Biochemist: The target is an acyl carrier protein from Streptomycetaceae: MVDTTDILNTVVAIVEEVLGVAPAEVSAETSFTDDLDVDSLAMVEITVAVEDRFELTIPDDRTAGLRTVGDVVDYLADHRRP

The starting nanobody, numbered sequentially along its chain, is: QVQLQESGGGLVQAGGSLRLSCAASGRTDNMRLMAWFRQTPGKEREFVAAIRMSTGFTLYADSVKGRLTISRGNAKNTVSLQMNVLKPDDTAVYYCAARVFLDRRLLSYWGQGTQVTVSS

Predicted starting complex, target first:
Amino acid sequence: MVDTTDILNTVVAIVEEVLGVAPAEVSAETSFTDDLDVDSLAMVEITVAVEDRFELTIPDDRTAGLRTVGDVVDYLADHRRP
Amino acid sequence: QVQLQESGGGLVQAGGSLRLSCAASGRTDNMRLMAWFRQTPGKEREFVAAIRMSTGFTLYADSVKGRLTISRGNAKNTVSLQMNVLKPDDTAVYYCAARVFLDRRLLSYWGQGTQVTVSS
């Protein structure tokens, strides 16, 4: 099993940095739109922070499919550099 | 460590056009997002447009509905805001902003602003 705990913790920290939401309120099941009321600008801000932290580029057509924190974590687990 | 300088503001009649520019200098290596905001007196700063510098993806506020166009400029780390069919409601100070990742922090930098005034 690929260990995604460090990825999740990092993404949660990014969400806290961008949105000010406490890590205890965020889980892999958390929806950016439905649970955190993230608008399009905030979502782009989270995306670029993730790209910088993990040193990758997320294609714009892929970002539309990243609805939950877990979706981001899964993407990163599949595409990150080792 | 990033300095932003806006230019291109001024006075224009309703229906007219202006082109704003913003140039970033300093430590710009990890500049991933540039944006325009605007502010009228007594109100909070309002998002106008943003562009992902890596991909060219653009995002606009509903209020500017295809009238304003953000683009990357010819020089690196520059952006432009083409403003067409201007309305008096577009009167504001327009601020350039950049998001830069530095020391594991996502930092925001702001320009000093440029006034756009649209007369009826």

Structural biologist: Every structure and outcome here is a computed prediction, untested by experiment.

Biochemist: The first step changes the binder's leucine 106 to tyrosine, in CDR3. The leucine rests against target Glu17.

Structural biologist: Predicted affinity is about the same. Tyrosine packs against target Glu17 and Val18 and makes a backbone hydrogen bond with Glu17, but these bring no clear gain, so the starting design remains the current lead.

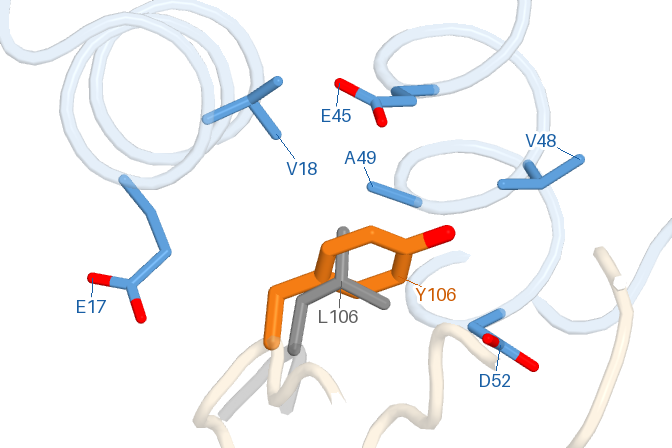
Leucine 106 to tyrosine near Glu17 and Val18, with the old side chain gray, the new one orange and target residues blue. These views use one predicted model apiece and draw its polar contacts as dashes; the description keeps to bonds found in a majority of the models.

Biochemist: What about phenylalanine 101 to asparagine? That CDR3 ring lies against target Asp52.

Structural biologist: It scores below the current lead. Asparagine still reaches Asp52, but a small polar group may cover this helix surface less well.

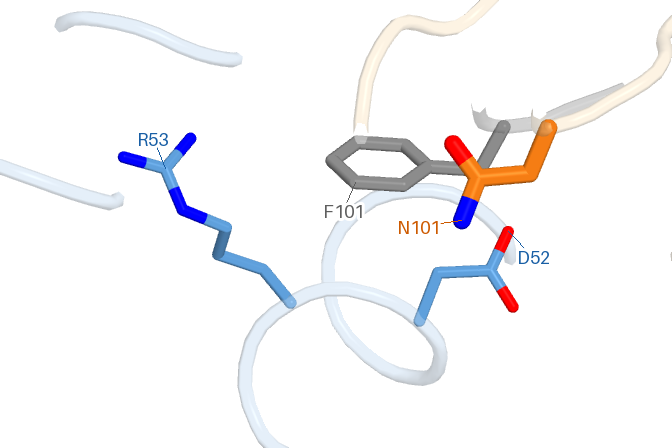
Phenylalanine 101 to asparagine, beside target Asp52 and Arg53.

Biochemist: And alanine 50 to phenylalanine, in CDR2, where the alanine just grazes target Leu41?

Structural biologist: That is expected to reduce affinity. No reliable binding arrangement emerges, perhaps because the ring needs more room than there is beside Leu41.

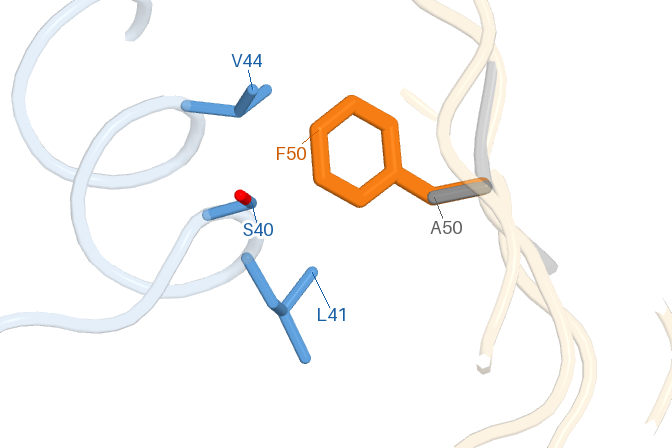
Alanine 50 to phenylalanine, overlaid near target Ser40, Leu41 and Val44.

Biochemist: Next is leucine 33 to glutamate. This CDR1 leucine sits against target Val44 and Glu45.

Structural biologist: The variant scores far below the current lead, and its placement is uncertain. Glutamate would put a negative charge against a hydrophobic valine and beside another acid, both probably unfavorable.

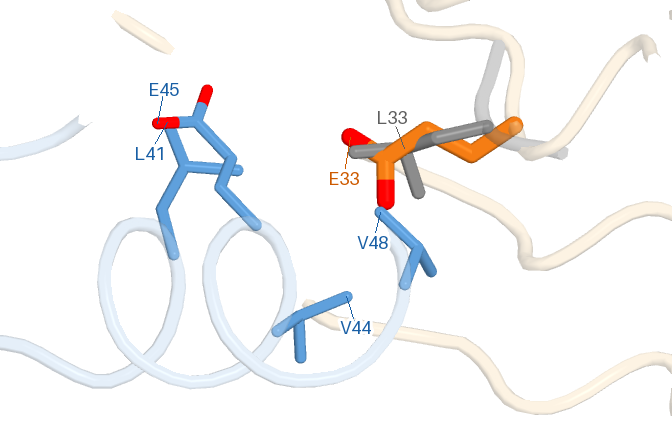
Leucine 33 to glutamate, overlaid near target Val44, Glu45 and Val48.

Biochemist: How does arginine 32 to tyrosine fare? The CDR1 arginine lies along target Val48, Glu51 and Asp52, forming a salt bridge with Asp52.

Structural biologist: It scores level with the current lead and is not kept. The nanobody docks differently, with tyrosine only brushing target Glu45, so this says little about the salt bridge's worth in the original arrangement.

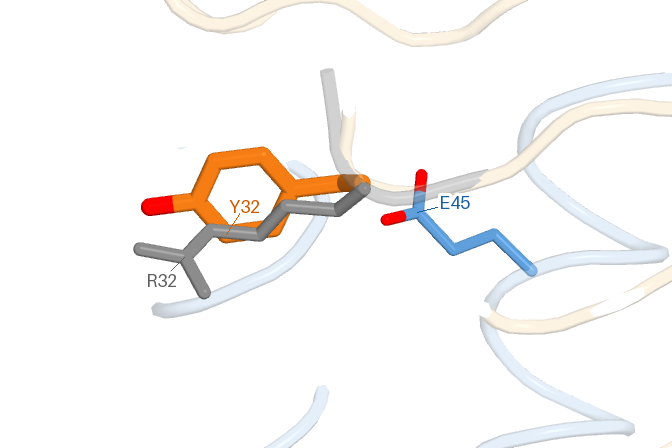
Arginine 32 to tyrosine near target Glu45, with the old binder overlaid on the new pose.

Biochemist: Back at the ring that contacts target Asp52, what does phenylalanine 101 to glutamate do?

Structural biologist: It is expected to reduce affinity, and the complex has no dependable pose. As with asparagine, nonpolar surface is lost, and repulsion from Asp52 may add to the cost.

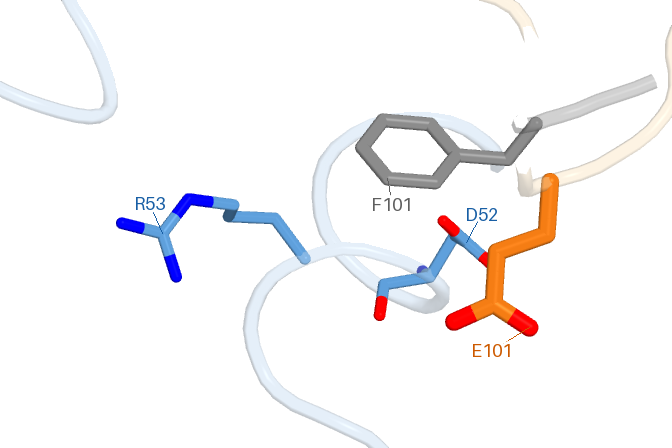
Phenylalanine 101 to glutamate, overlaid near target Asp52 and Arg53.

Biochemist: Now a combination: leucine 33 to glycine, serine 54 to isoleucine, arginine 99 to tyrosine and phenylalanine 101 to tyrosine. On the target, the leucine contacts Val44 and Glu45, the CDR2 serine skims Glu51 and Thr57, the CDR3 arginine pairs with Glu45, and the phenylalanine meets Asp52.

Structural biologist: Together they score far below the current lead, without a trustworthy pose. Removing the side chain at 33 plausibly leaves a gap, but no single replacement can be blamed.

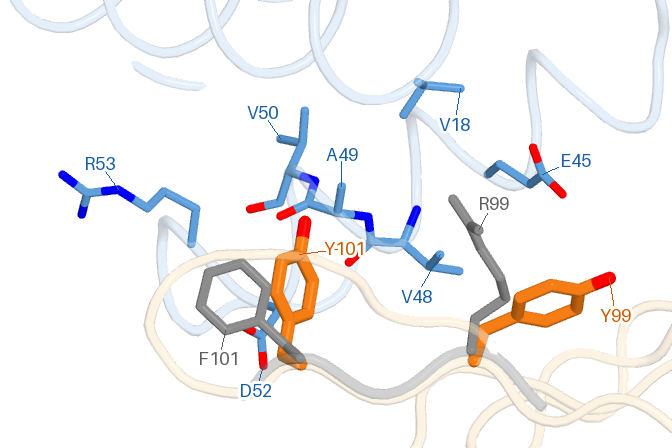
Phenylalanine 101 to tyrosine and arginine 99 to tyrosine, overlaid near target Glu45, Ala49 and Asp52.

Biochemist: What of arginine 105 to glutamine, in CDR3? The arginine hardly reaches target Glu17.

Structural biologist: Predicted affinity is essentially unchanged, and the current lead stays. Glutamine makes no lasting contact, which suggests the position is peripheral.

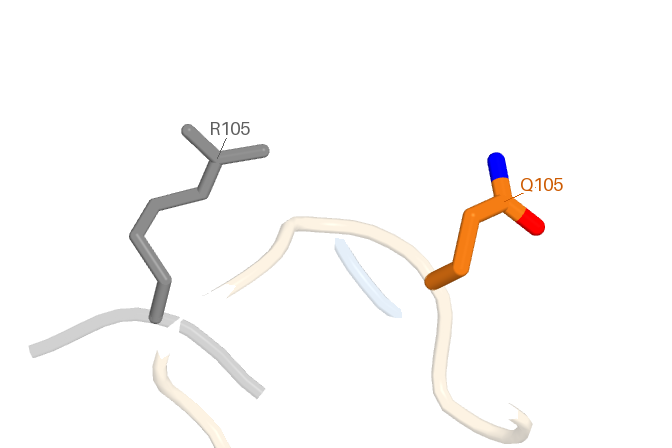
Arginine 105 to glutamine, with no target residue close enough to draw.

Biochemist: This step combines leucine 33 to glutamate, leucine 59 to proline and leucine 106 to valine. The first leucine touches target Val44 and Glu45, the second, in CDR2, Ser40 and Leu41, and the third Glu17.

Structural biologist: The set is expected to reduce affinity sharply, and no convincing complex forms. Glutamate 33 has a large effect alone and could account for this, leaving the other two unresolved.

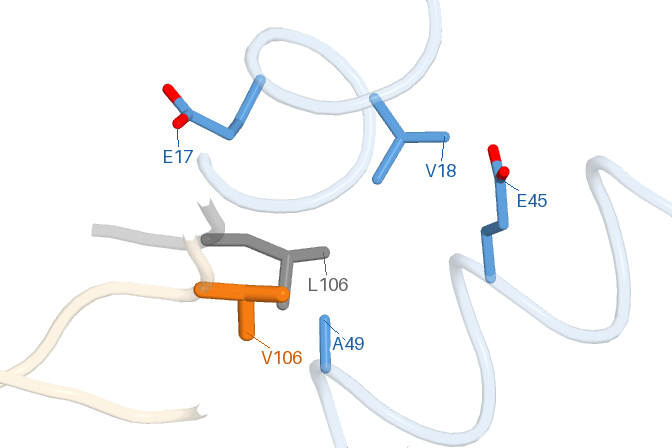
Leucine 106 to valine, overlaid near target Glu17, Val18 and Glu45.

Biochemist: And asparagine 30 to tyrosine, where CDR1 lightly touches target Asp52?

Structural biologist: The two designs score alike, so the asparagine stays. Tyrosine also just skims Asp52, and its extra bulk apparently goes unused.

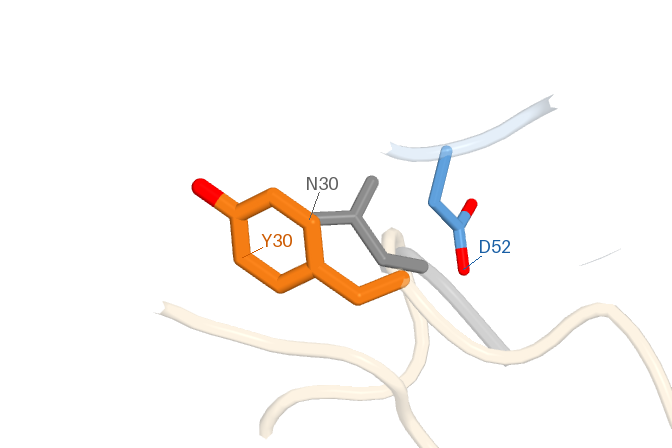
Asparagine 30 to tyrosine, beside target Asp52.

Biochemist: Consider leucine 33 to asparagine, alanine 50 to proline, phenylalanine 57 to leucine and leucine 106 to glutamate. On the target, Leu33 meets Val44 and Glu45, Ala50 grazes Leu41, CDR2's Phe57 rests on Asp60, and Leu106 on Glu17.

Structural biologist: This scores far below the current lead, with the docking undetermined. A polar residue at 33, a constrained backbone at 50 or an acid facing Glu17 could each contribute.

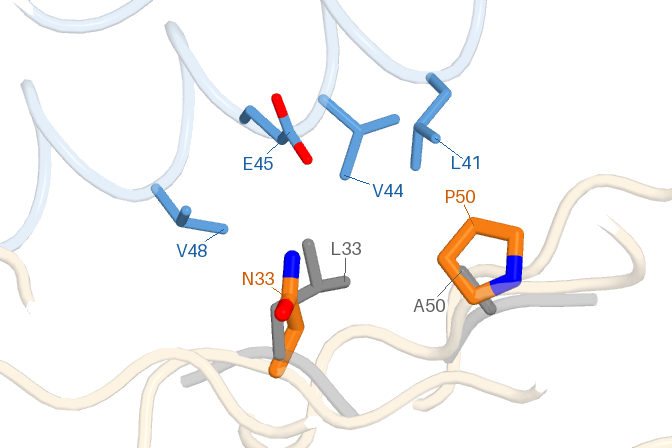
Leucine 33 to asparagine and alanine 50 to proline, overlaid near target Leu41, Val44 and Glu45.

Biochemist: Then come arginine 32 to lysine, phenylalanine 57 to histidine, leucine 59 to glutamine and arginine 105 to valine. In order, the old residues contact target Val48, Glu51 and Asp52; Asp60; Ser40 and Leu41; and, faintly, Glu17.

Structural biologist: Little change in affinity is expected, and none is carried forward. The nanobody shifts so that His57 and Gln59 both pack against target Val48 and hydrogen bond to Glu51. Lys32 merely brushes Glu45, and Val105 has no stable contact. One set of interactions seems to be traded for a comparable one.

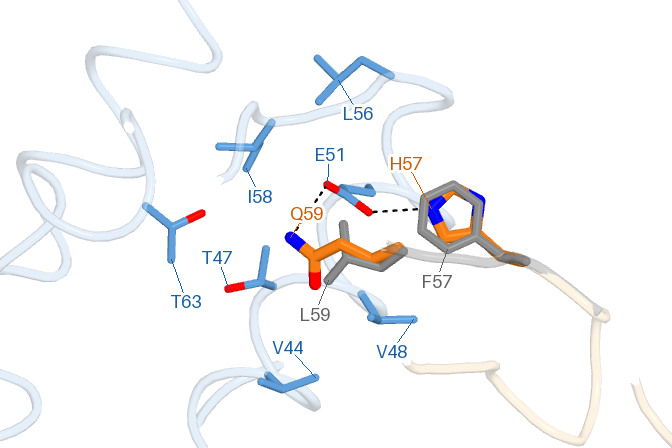
Leucine 59 to glutamine and phenylalanine 57 to histidine near target Thr47, Val48 and Glu51, with the old binder overlaid.

Biochemist: What about leucine 33 to valine, arginine 52 to lysine and arginine 99 to tyrosine? Leu33 touches target Val44 and Glu45, and Arg99 pairs with Glu45. Arg52, in CDR2, packs against target Val44, bridges Glu51 and Asp60, and hydrogen bonds to the Ile58 backbone.

Structural biologist: The trio is expected to enhance affinity and becomes the current lead. Val33 and Lys52 pack against target Val48, and the lysine keeps both salt bridges. Tyr99 lies against Glu45. The binder's Leu106 gains Glu45 and Val48, while its Leu59 loses Leu41. Better packing along the helix may outweigh the lost salt bridge at 99, though the credit cannot be divided.

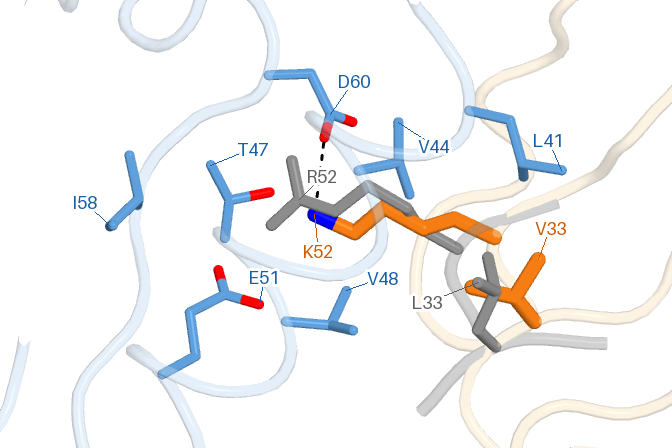
Arginine 52 to lysine and leucine 33 to valine, near target Val48, Glu51 and Asp60.

Biochemist: On that background, what does phenylalanine 101 to isoleucine do? The ring now covers target Ala49, Asp52 and Arg53.

Structural biologist: It scores above the current lead and takes its place. Isoleucine packs only against Asp52, while the binder's Arg32 loses its packing on Asp52, and Val33 and Lys52 theirs on Val48. The contacts do not explain the gain. Given asparagine and glutamate earlier, the position seems to prefer a hydrophobic side chain without needing a ring.

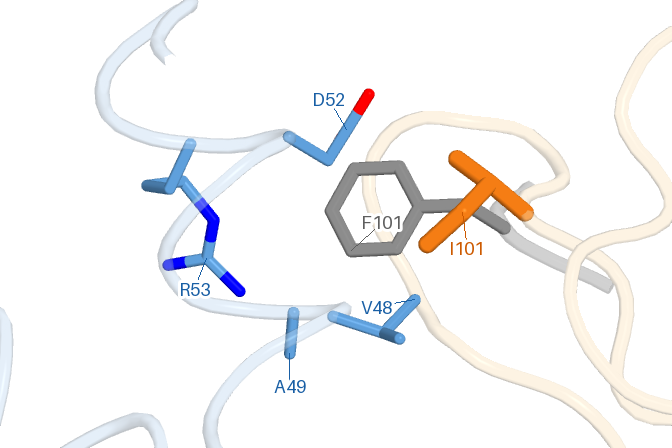
Phenylalanine 101 to isoleucine, near target Ala49, Asp52 and Arg53.

Biochemist: Next are methionine 31 to leucine, valine 33 to isoleucine, phenylalanine 57 to methionine and leucine 102 to glutamate. Val33 now only skims target Leu41, Val44 and Val48, and Phe57 rests on Asp60. Met31 in CDR1 and Leu102 in CDR3 make no persistent contact.

Structural biologist: These are expected to enhance affinity, and all four enter the current lead. Ile33 packs against target Val44, Glu45 and Val48, and Met57 against Val44 and Asp60. The binder's Leu59 regains Leu41, although Lys52 leaves Val44. Leu31 and Glu102 still lack steady contacts. Fuller coverage of the hydrophobic patch is a likely reason, but no replacement is isolated.

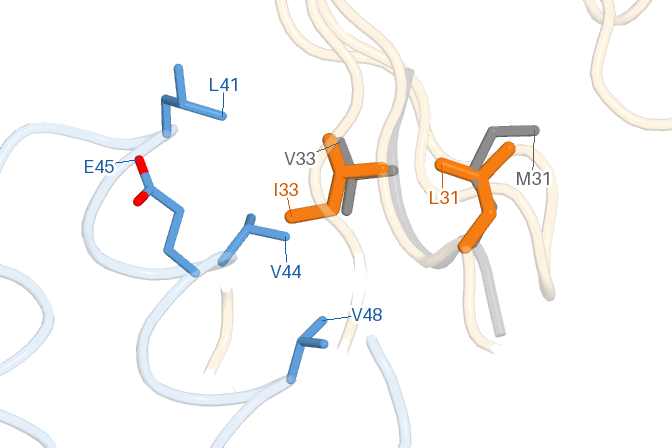
Valine 33 to isoleucine and methionine 31 to leucine, with target Val44, Glu45 and Val48.

Biochemist: And isoleucine 33 to phenylalanine, alanine 50 to proline, tyrosine 99 to arginine and leucine 106 to isoleucine? Ile33 covers target Val44, Glu45 and Val48, Ala50 grazes Leu41, and Tyr99 and Leu106 both lie against Glu45.

Structural biologist: The combination scores far below the current lead and cannot be placed reliably. A ring may crowd position 33, or proline may distort CDR2, but the causes are inseparable.

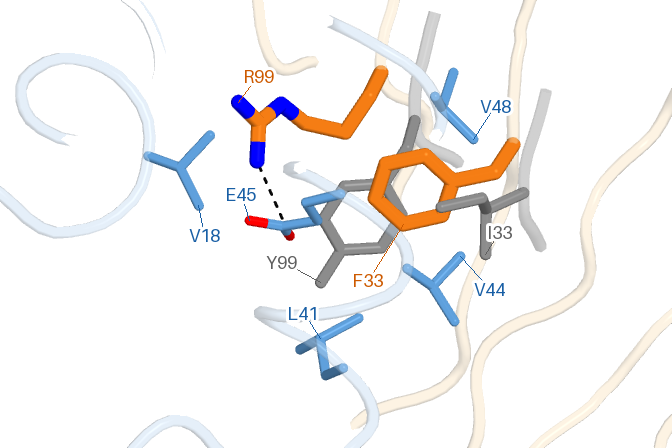
Isoleucine 33 to phenylalanine and tyrosine 99 to arginine, overlaid near target Val44, Glu45 and Val48.

Biochemist: Which design comes out best overall?

Structural biologist: The one from step 15, which has a confidently predicted interface and scores far above the start: QVQLQESGGGLVQAGGSLRLSCAASGRTDNLRIMAWFRQTPGKEREFVAAIKMSTGMTLYADSVKGRLTISRGNAKNTVSLQMNVLKPDDTAVYYCAAYVIEDRRLLSYWGQGTQVTVSS

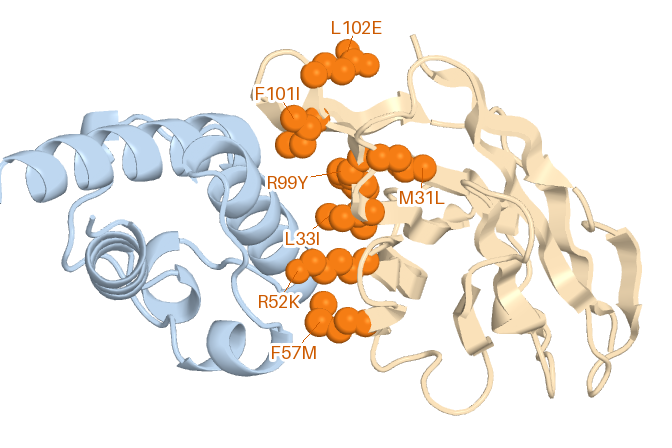
The final complex, with the target pale blue, the binder pale orange and side chains differing from the start as orange spheres.

Biochemist: So what does this target want from a binder?

Structural biologist: The predictions favor nonpolar coverage of its helical patch at Leu41, Val44 and Val48. The binder supplies a medium aliphatic side chain, Ile33, along with Met57, Leu59, framework Phe37 and Phe47, and Arg32 lying against Val48.

At the acidic rim, they favor a positive residue at binder position 52 bridging target Glu51 and Asp60, with Thr55 hydrogen bonding to Asp60. Yet not every acid needs a countercharge. In CDR3, Tyr99 and Leu106 pack against target Glu45 and hydrophobic Ile101 against Asp52, while Arg104 makes a backbone hydrogen bond with target Arg53.

The predictions argue against an acid at binder position 33, asparagine or glutamate at 101, and a bulky ring at 50. Glycine, asparagine or phenylalanine at 33 and proline at 50 or 59 are also suspect, although they appear only in combinations.